Nanobody variants against a DUF4817 domain-containing protein

The target, a DUF4817 domain-containing protein from Araneoidea: MWTPQQKAQCVSWFIETKSDTQVQRNFRTNFQRDPPSRPSIRAWHTSFMSTGSVLHKSGAGRPSTSPENVERIRP

The starting nanobody, numbered sequentially along the chain: QVQLQESGGGLVAAGGSLRLSCAASGNTSHLQISGWYRQAPGKERELVASILVNGRTDYADSVKGRFTISRDNAKNTVYLAMASLKPEDTAVYYCAAGLLLDPDVSLLSSEGYVYWGQGTQVTVSS

In silico complex, binder last:
Amino acid sequence: MWTPQQKAQCVSWFIETKSDTQVQRNFRTNFQRDPPSRPSIRAWHTSFMSTGSVLHKSGAGRPSTSPENVERIRP
Amino acid sequence: QVQLQESGGGLVAAGGSLRLSCAASGNTSHLQISGWYRQAPGKERELVASILVNGRTDYADSVKGRFTISRDNAKNTVYLAMASLKPEDTAVYYCAAGLLLDPDVSLLSSEGYVYWGQGTQVTVSS
């Protein structure tokens, strides 16, 4: 189970580096344990971009967009 | 990469005032919340004030009415104005910033803070 702090850190590193593999390397260094999967990191970033838009302004009121530079969510 | 640098700490007499500054550098466009934490020796670190990007603030009960958090967007700087200082306010003060993954999370929760300054000592003498 990933903590909210760990997820927030991963999203922040992804925004800074644009690289899920660099996020994994940063995670190992900072938390000294195996990192989340690359799809998980991208999914968290996608969710943040939708939720963050709601916090900054009320757009459509639905955090369901932002497919640009993120992995598509596929089972 | 975001870096936070505190300044403004020091020694002050009880009843006095100080203003702490936290300058942020790097790509700060994703930051949604900023805050000030403090940690006294032997105590756990506590959040004393927070400010959202939309200007909403919250404060720990121990500092309400005495501390004011504010932000200057042009300078990319967050301030903590501390008045009516007491010896129990003596601590290392840390600037922190981050993002919210869950909009229902309390503003006094530590869960979204991912960037931290190195801390600045505030000492209030009696």
């Amino acid at each position: 189970m990933w903590t909210p702090q760990q997820k927030a850190q991963c999203v922040s590193w992804f925004i800074e580096t644009k690289s899920d593999t660099q996020v994994q390397r940063n995670f190992r260094t900072n938390f000294q344990r195996d990192p989340p999967s690359r799809p998980s990191i991208r999914a968290w970033h996608t969710s943040f971009m939708s939720t963050g838009s709601v916090l900054h302004k009320s757009g459509a009121g639905r955090p369901s967009t932002s497919p640009e530079n993120v992995e598509r969510i596929r089972p | 990469q975001v870096q936070l640098q505190e300044s403004g700490g020091g020694l002050v007499a009880a009843g006095g005032s100080l203003r702490l500054s936290c300058a942020a550098s790097g790509n700060t466009s994703h930051l949604q919340i900023s805050g000030w934490y403090r940690q006294a020796p032997g105590k756990e670190r506590e959040l004393v004030a927070s400010i959202l990007v939309n200007g909403r603030t919250d404060y720990a009960d121990s500092v309400k009415g005495r501390f004011t958090i504010s932000r200057d967007n042009a300078k990319n700087t967050v301030y903590l104005a501390m008045a009516s200082l007491k010896p129990e306010d003596t601590a290392v003060y840390y600037c922190a910033a981050g993002l919210l993954l869950d909009p229902d999370v309390s503003l006094l929760s530590s869960e979204g803070y991912v960037y931290w300054g190195q801390g600045t000592q505030v000492t209030v003498s009696s």

All structures and binding changes here are computed predictions, and none is confirmed by measurement.

The thing to know about V114→W with Y115→F is that the pair is predicted to weaken binding. In the starting binder's CDR3, V114 rests against target A8 and Q9, while Y115 lies on target S12 and E16 and hydrogen-bonds to the latter. The variant has no reliable pose, but tryptophan may be too bulky, and phenylalanine cannot make that bond.

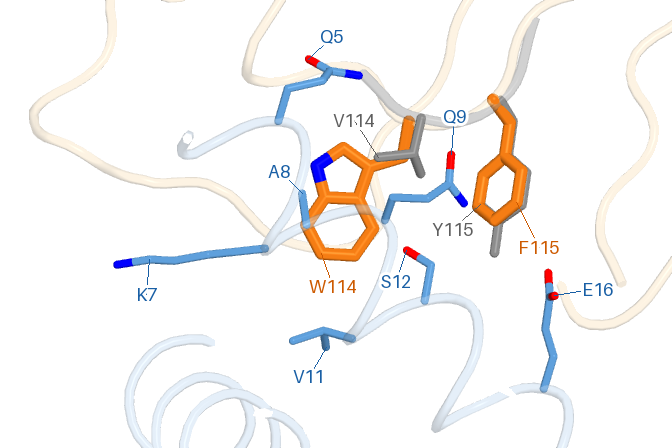
V114→W and Y115→F on the earlier pose near target A8, Q9 and E16, with old side chains gray, new ones orange and target residues blue. Dashes in these pictures mark polar contacts in a single prediction; the text goes by what most predictions agree on, which may be fewer bonds.

If the starting binder is given L100→M, L101→V, G112→S and Y115→S, it is expected to bind worse. In CDR3, L100 contacts target L55, and L101 contacts target K7, A8 and F48. The model cannot place this variant confidently, though shortening both L101 and Y115 plausibly costs contact area.

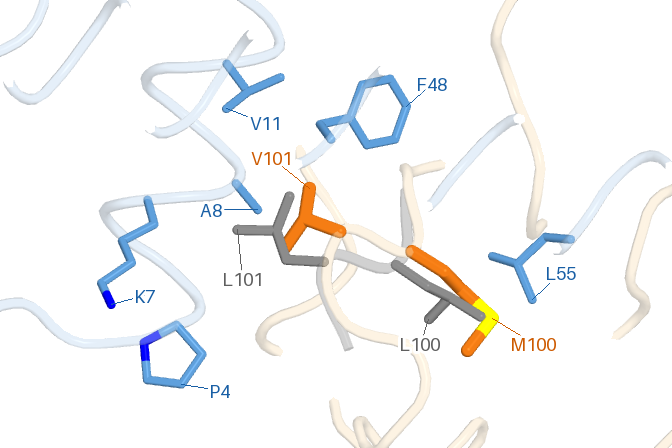
L101→V and L100→M on the earlier pose, near target K7, F48 and L55.

The starting binder is altered by N27→R in CDR1 and L101→E, Y113→S and V114→E in CDR3. Its predicted grip loosens, and its pose is uncertain. N27 only grazes target I15, and Y113 makes a backbone hydrogen bond to target Q5. I suspect the glutamates, which put charge where nonpolar side chains cover target A8.

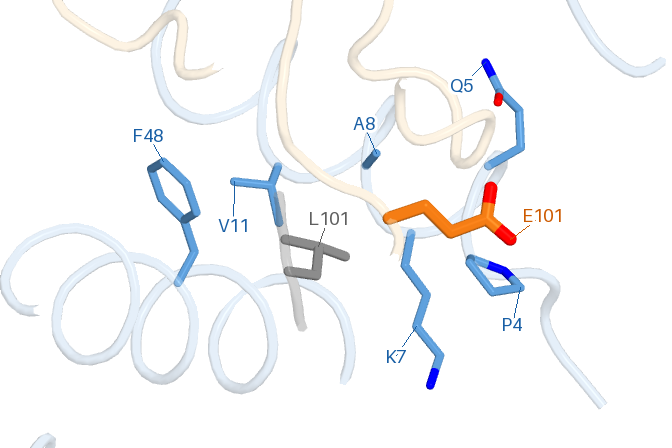
L101→E on the earlier pose, near target K7, A8 and F48.

Taken together, L99→D, L100→S, P103→V and Y113→I weaken the predicted interaction. The binder's L99 sits against target A8, S12 and F48, and its P103 against target T51. No dependable pose emerges, but trading two CDR3 leucines for small polar residues probably strips away useful hydrophobic surface.

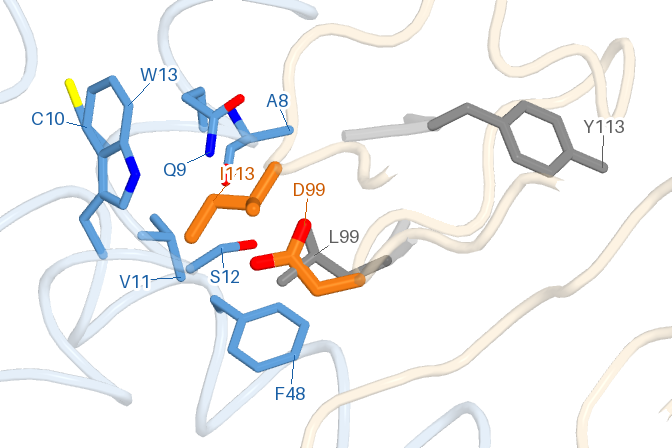
L99→D and Y113→I on the earlier pose, near target A8, S12 and F48.

Given V114→I alone, the binder is predicted to bind about as well as before. Isoleucine adds one carbon to the branched side chain facing target A8 and Q9. That seems tolerable, although the new contacts are uncertain. The starting design remains the current lead.

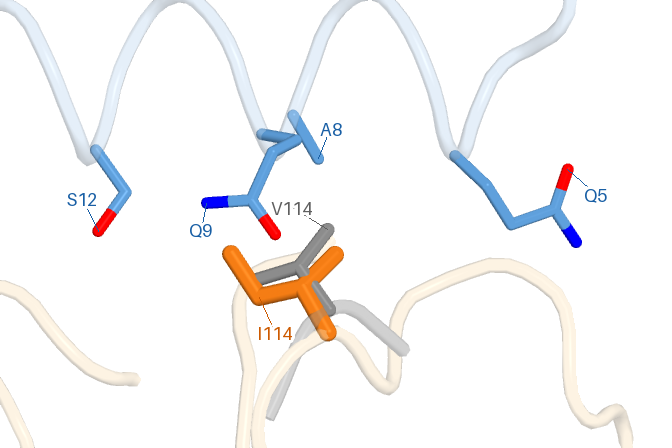
V114→I beside target Q5, A8, Q9 and S12.

The binder is altered by G112→P, and its modelled grip slackens. This CDR3 glycine only brushes target Q5 and A8. With no trustworthy pose, my guess is that proline restricts the backbone in a way that suits this version of the loop poorly.

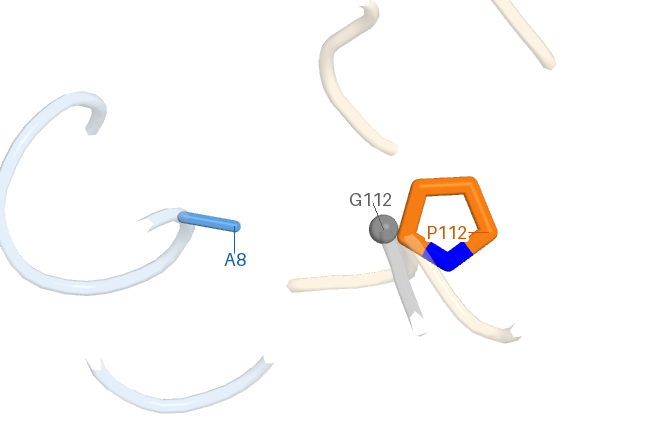
G112→P on the earlier pose, beside target A8.

What matters about L99→R is that it is predicted to weaken the interaction. A long, charged side chain replaces the leucine lying against target A8, S12 and F48. Its placement is unresolved, but this single change suggests that the patch prefers a hydrophobic partner.

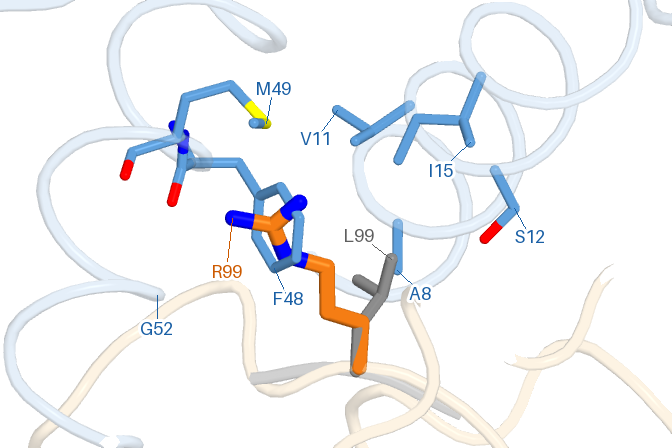
L99→R on the earlier pose, near target A8, S12 and F48.

With Q32→H, E111→D, G112→S and V114→I, the binder is predicted to bind better, and this variant becomes the current lead. In CDR1, Q32 contacts only target F48, whereas the H32 ring also reaches target T51, G52 and L55. In CDR3, D111 stays against target P4, S112 makes only glancing contact, and I114 keeps target A8 and Q9.

Unchanged residues adjust too. Binder L101 trades target F48 for W44 and S47, binder D102 gains a backbone hydrogen bond to target T51, and binder Y115 loses its packing on target S12 and its bond to E16. The wider reach of H32 is a plausible explanation for the gain, but no variant isolates it.

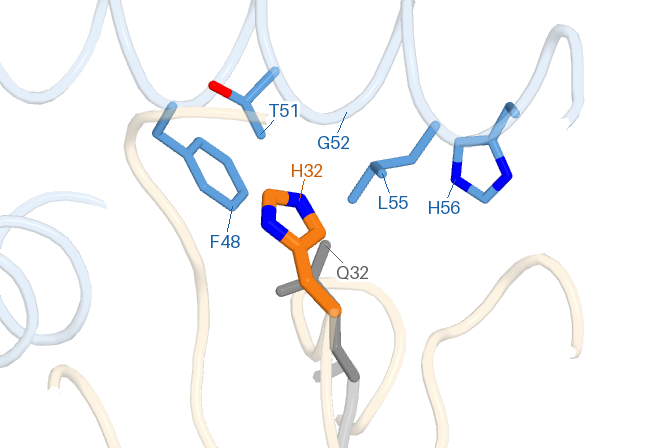
Q32→H beside target F48, T51, G52 and L55.

The current lead is altered by L101→W and Y113→H. Its predicted grip becomes much looser, with no settled pose. L101 fits against target K7, W44 and S47, with a backbone hydrogen bond to T51, and an indole may be too large there. The change at 113, which bonds to target Q5, could also contribute.

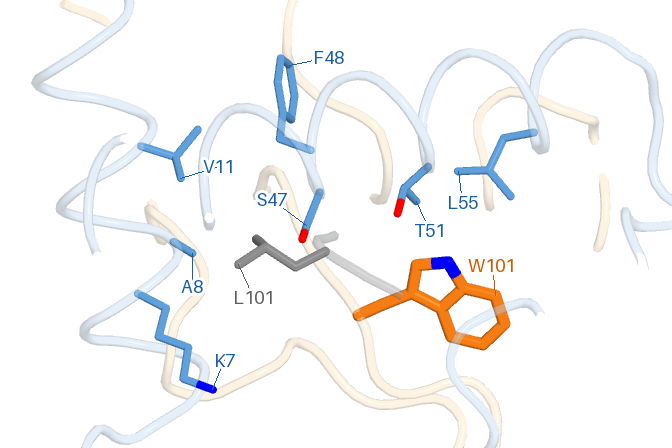
L101→W on the earlier pose, near target K7, S47 and T51.

The thing about L108→M with Y115→F is that the pair strengthens the predicted interaction, so both carry forward. CDR3 position 108 has no consistent target contact with either side chain. Y115, by now hydrogen-bonded to target S12, gives way to a phenylalanine that merely grazes it. The contacts do not explain the gain, but that hydroxyl appears dispensable here.

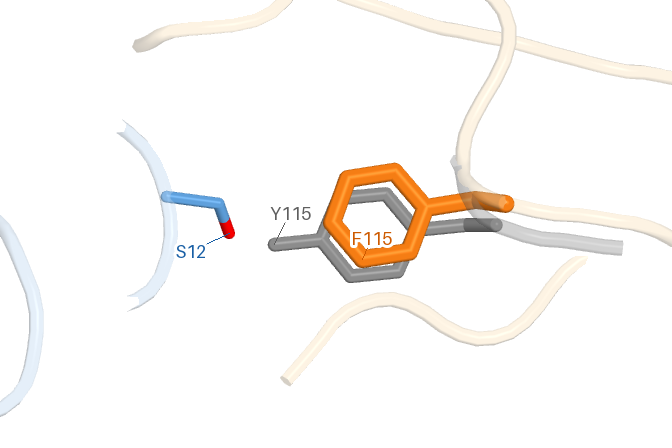
Y115→F beside target S12.

If the current lead is given L101→I, D102→I, P103→R and D104→E, it is expected to bind far worse. Binder residues 101 and 102 make backbone hydrogen bonds to target T51, P103 lies against target T51 and V54, and D104 has no lasting contact. The pose is unclear, but two β-branched residues and the loss of proline could reshape this stretch of CDR3.

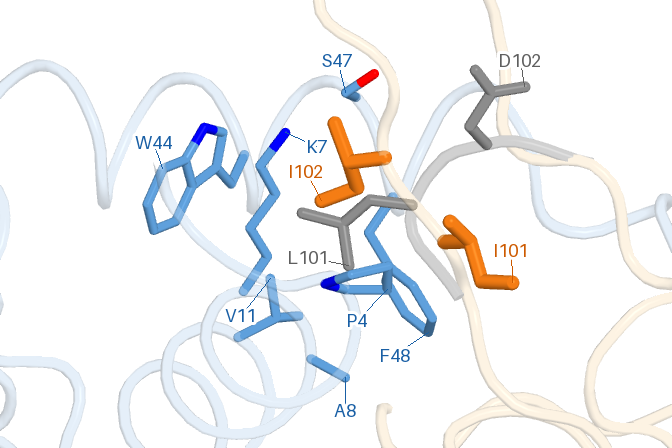
L101→I and D102→I near target K7, W44 and S47.

The current lead is altered by L99→G, S112→T, Y113→H and I114→K, and its modelled grip loosens sharply. Glycine removes the side chain covering target A8, V11, S12 and F48, while lysine brings charge to where I114 meets target Q5, A8 and Q9. Either could be costly, and there is no firm pose to consult.

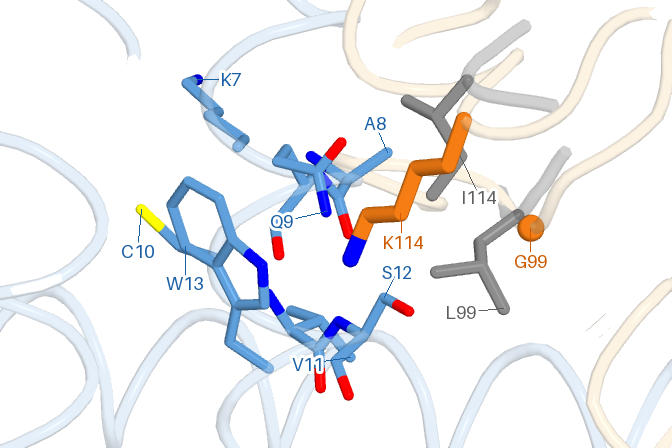
I114→K and L99→G on the earlier pose, near target A8, Q9 and V11.

The point about L52→A, D104→G, S112→D and I114→V is that together they greatly weaken predicted binding. CDR2's L52 only skims target L55, S112 skims target A8, and D104 makes no steady contact. Valine and isoleucine were about equivalent at 114 earlier, so altered loop shape or support may matter more. Without a credible pose, the contacts cannot settle it.

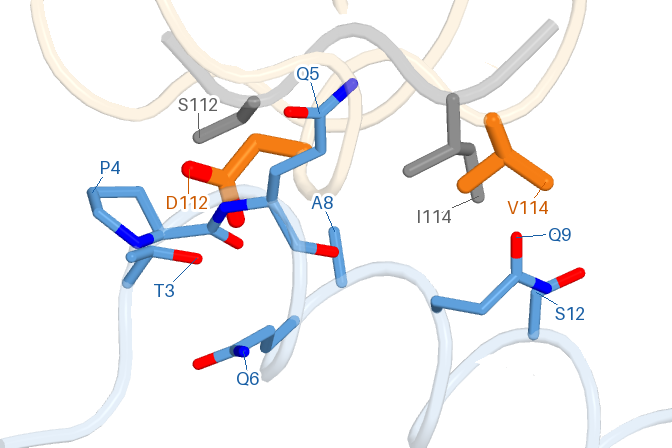
I114→V and S112→D on the earlier pose, near target Q5, A8 and Q9.

Given L101→W and D111→E, the current lead is predicted to bind much worse. D111 shares a backbone-to-backbone hydrogen bond with target Q5, which glutamate could in principle keep. The variant cannot be placed reliably, but a second large drop involving W101 points toward crowding near target K7, V11 and W44.

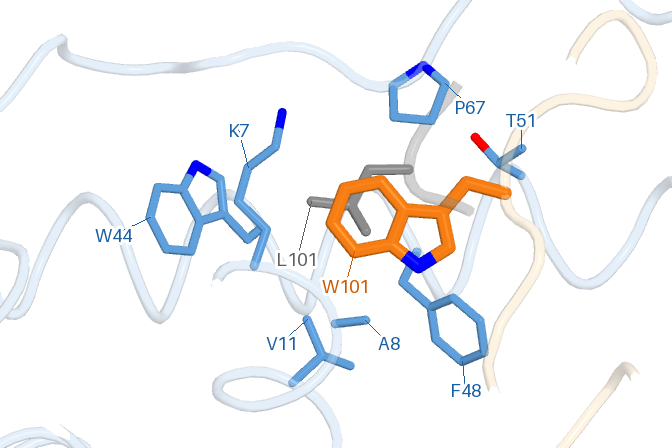
L101→W near target K7, V11 and W44.

The binder is altered by S112→P. Its predicted grip tightens, making this the current lead. Serine grazes target A8, and proline lightly touches target P4, Q5 and A8, so little contact is added. Proline was unfavorable here in the starting design. Perhaps the intervening changes, including neighboring D111 and I114, favor a loop shape that it can now stabilize.

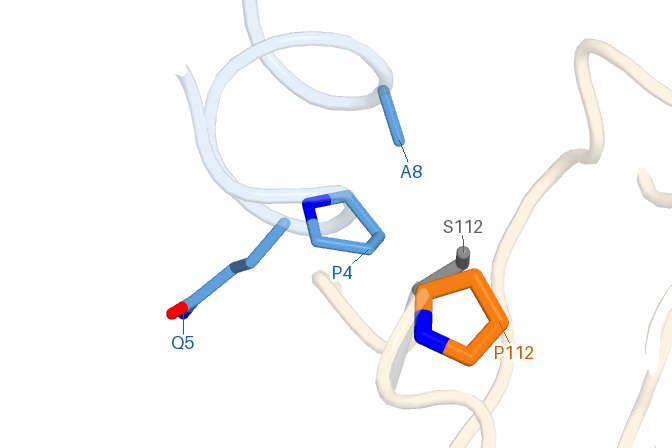
S112→P beside target P4, Q5 and A8.

The thing to know about H32→R, L100→V, I114→V and F115→Y is that they are predicted to weaken binding greatly. The pose shifts, with R32 keeping target F48 and L55 but losing T51 and G52, and V114 losing target Q5. Binder V53 and N54 in CDR2 both leave target L55, and V53 also leaves target H56.

There are gains as well. V100 sits more fully against target L55, binder L101 regains target F48, and Y115 recovers its packing on target S12 and E16 and its bond to E16. These apparently cannot make up for the losses.

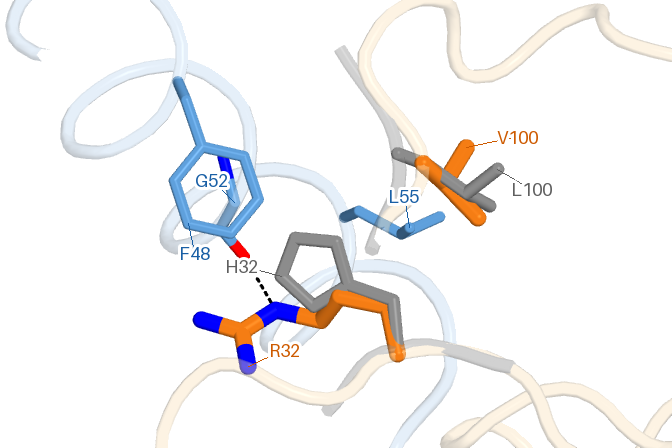
H32→R and L100→V near target F48, G52 and L55, with the old binder laid onto the new pose.

If the current lead is given L100→I, L101→S, Y113→K and I114→L, it is expected to bind far worse. L100 and Y113 touch the target only lightly, so suspicion falls on the other two changes, though the pose is undetermined. Serine cannot fill the space against target K7, W44 and S47, and leucine presents a different shape to target Q5, A8 and Q9.

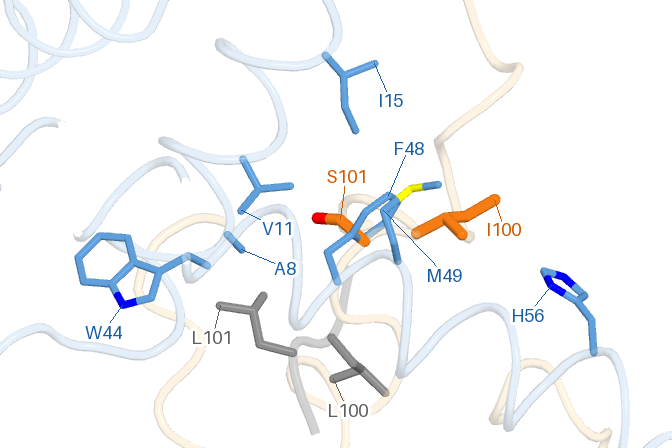
L101→S and L100→I on the earlier pose, near target V11, W44 and F48.

The current lead is altered by V53→T and N54→S, and its computed grip loosens. Both original CDR2 residues press against target L55, with V53 also reaching target H56. The replacements just brush L55, which suggests that this edge needs nonpolar surface and enough reach.

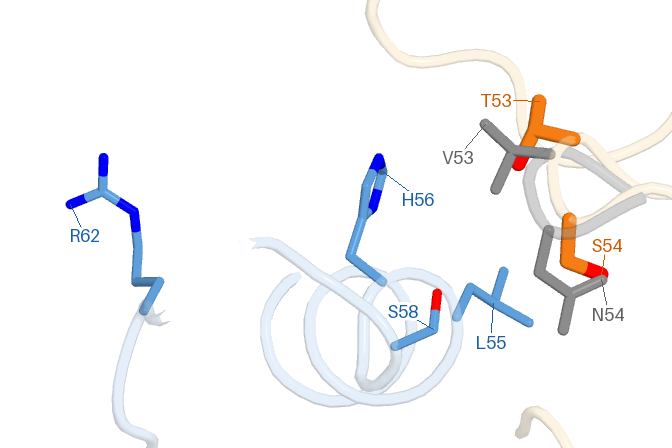
N54→S and V53→T beside target L55 and H56.

As for V53→A with N54→W, the pair weakens the predicted interaction. A53 has no stable contact, while W54 takes over target L55 and H56. Meanwhile binder H32 loses target T51, G52 and L55, so the large ring may gain its contacts at CDR1's expense.

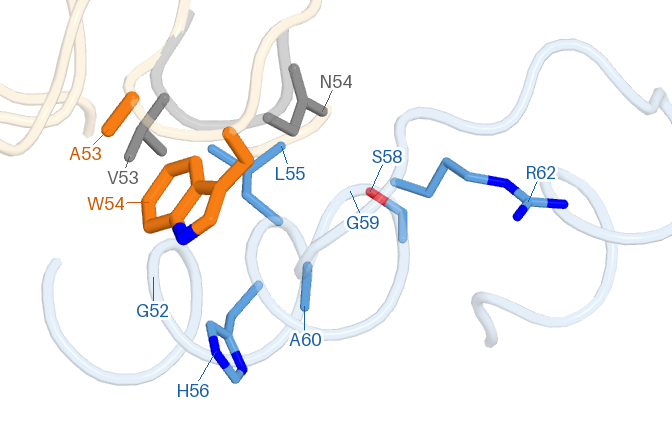
N54→W and V53→A beside target G52, L55 and H56.

The best design overall is the lead that took on S112→P, and it carries Q32→H, L108→M, E111→D, G112→P, V114→I and Y115→F relative to the start. It is predicted to bind far better than the starting nanobody, with moderate confidence in the modelled interface.

Its sequence: QVQLQESGGGLVAAGGSLRLSCAASGNTSHLHISGWYRQAPGKERELVASILVNGRTDYADSVKGRFTISRDNAKNTVYLAMASLKPEDTAVYYCAAGLLLDPDVSLMSSDPYIFWGQGTQVTVSS

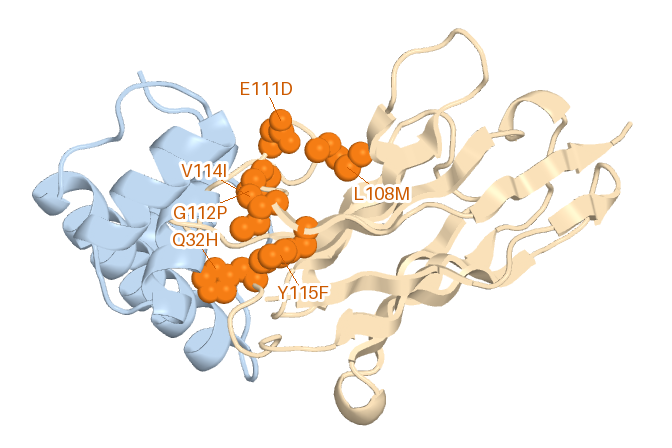
The final complex, target pale blue and binder pale orange, with side chains that differ from the start as orange spheres.

On this helical target surface, the predictions favor medium-sized hydrophobic side chains in CDR3. That means binder L99 against target A8, V11 and F48, L101 against target K7, W44 and S47, and isoleucine or valine at 114 against target A8 and Q9. Binder P103 covers target T51, V54 and L55. Backbone hydrogen bonds link binder 101 and 102 to target T51, binder D111 to target Q5, and framework Q1 to target E16. Proline at 112 is favored only in the later loop context.

In the other loops, the favored arrangement has binder H30 on target I15 and F48, the compact H32 ring across target F48, T51, G52 and L55, and binder V53 and N54 on target L55, with V53 extending to H56.

The predictions argue against charge at binder 99 or 114, against enlarging or shrinking L101, and against giving up CDR1 and CDR2 contacts for a bond to target E16. Of these warnings, only arginine at 99 was tested alone, so the rest are inferences from combined changes.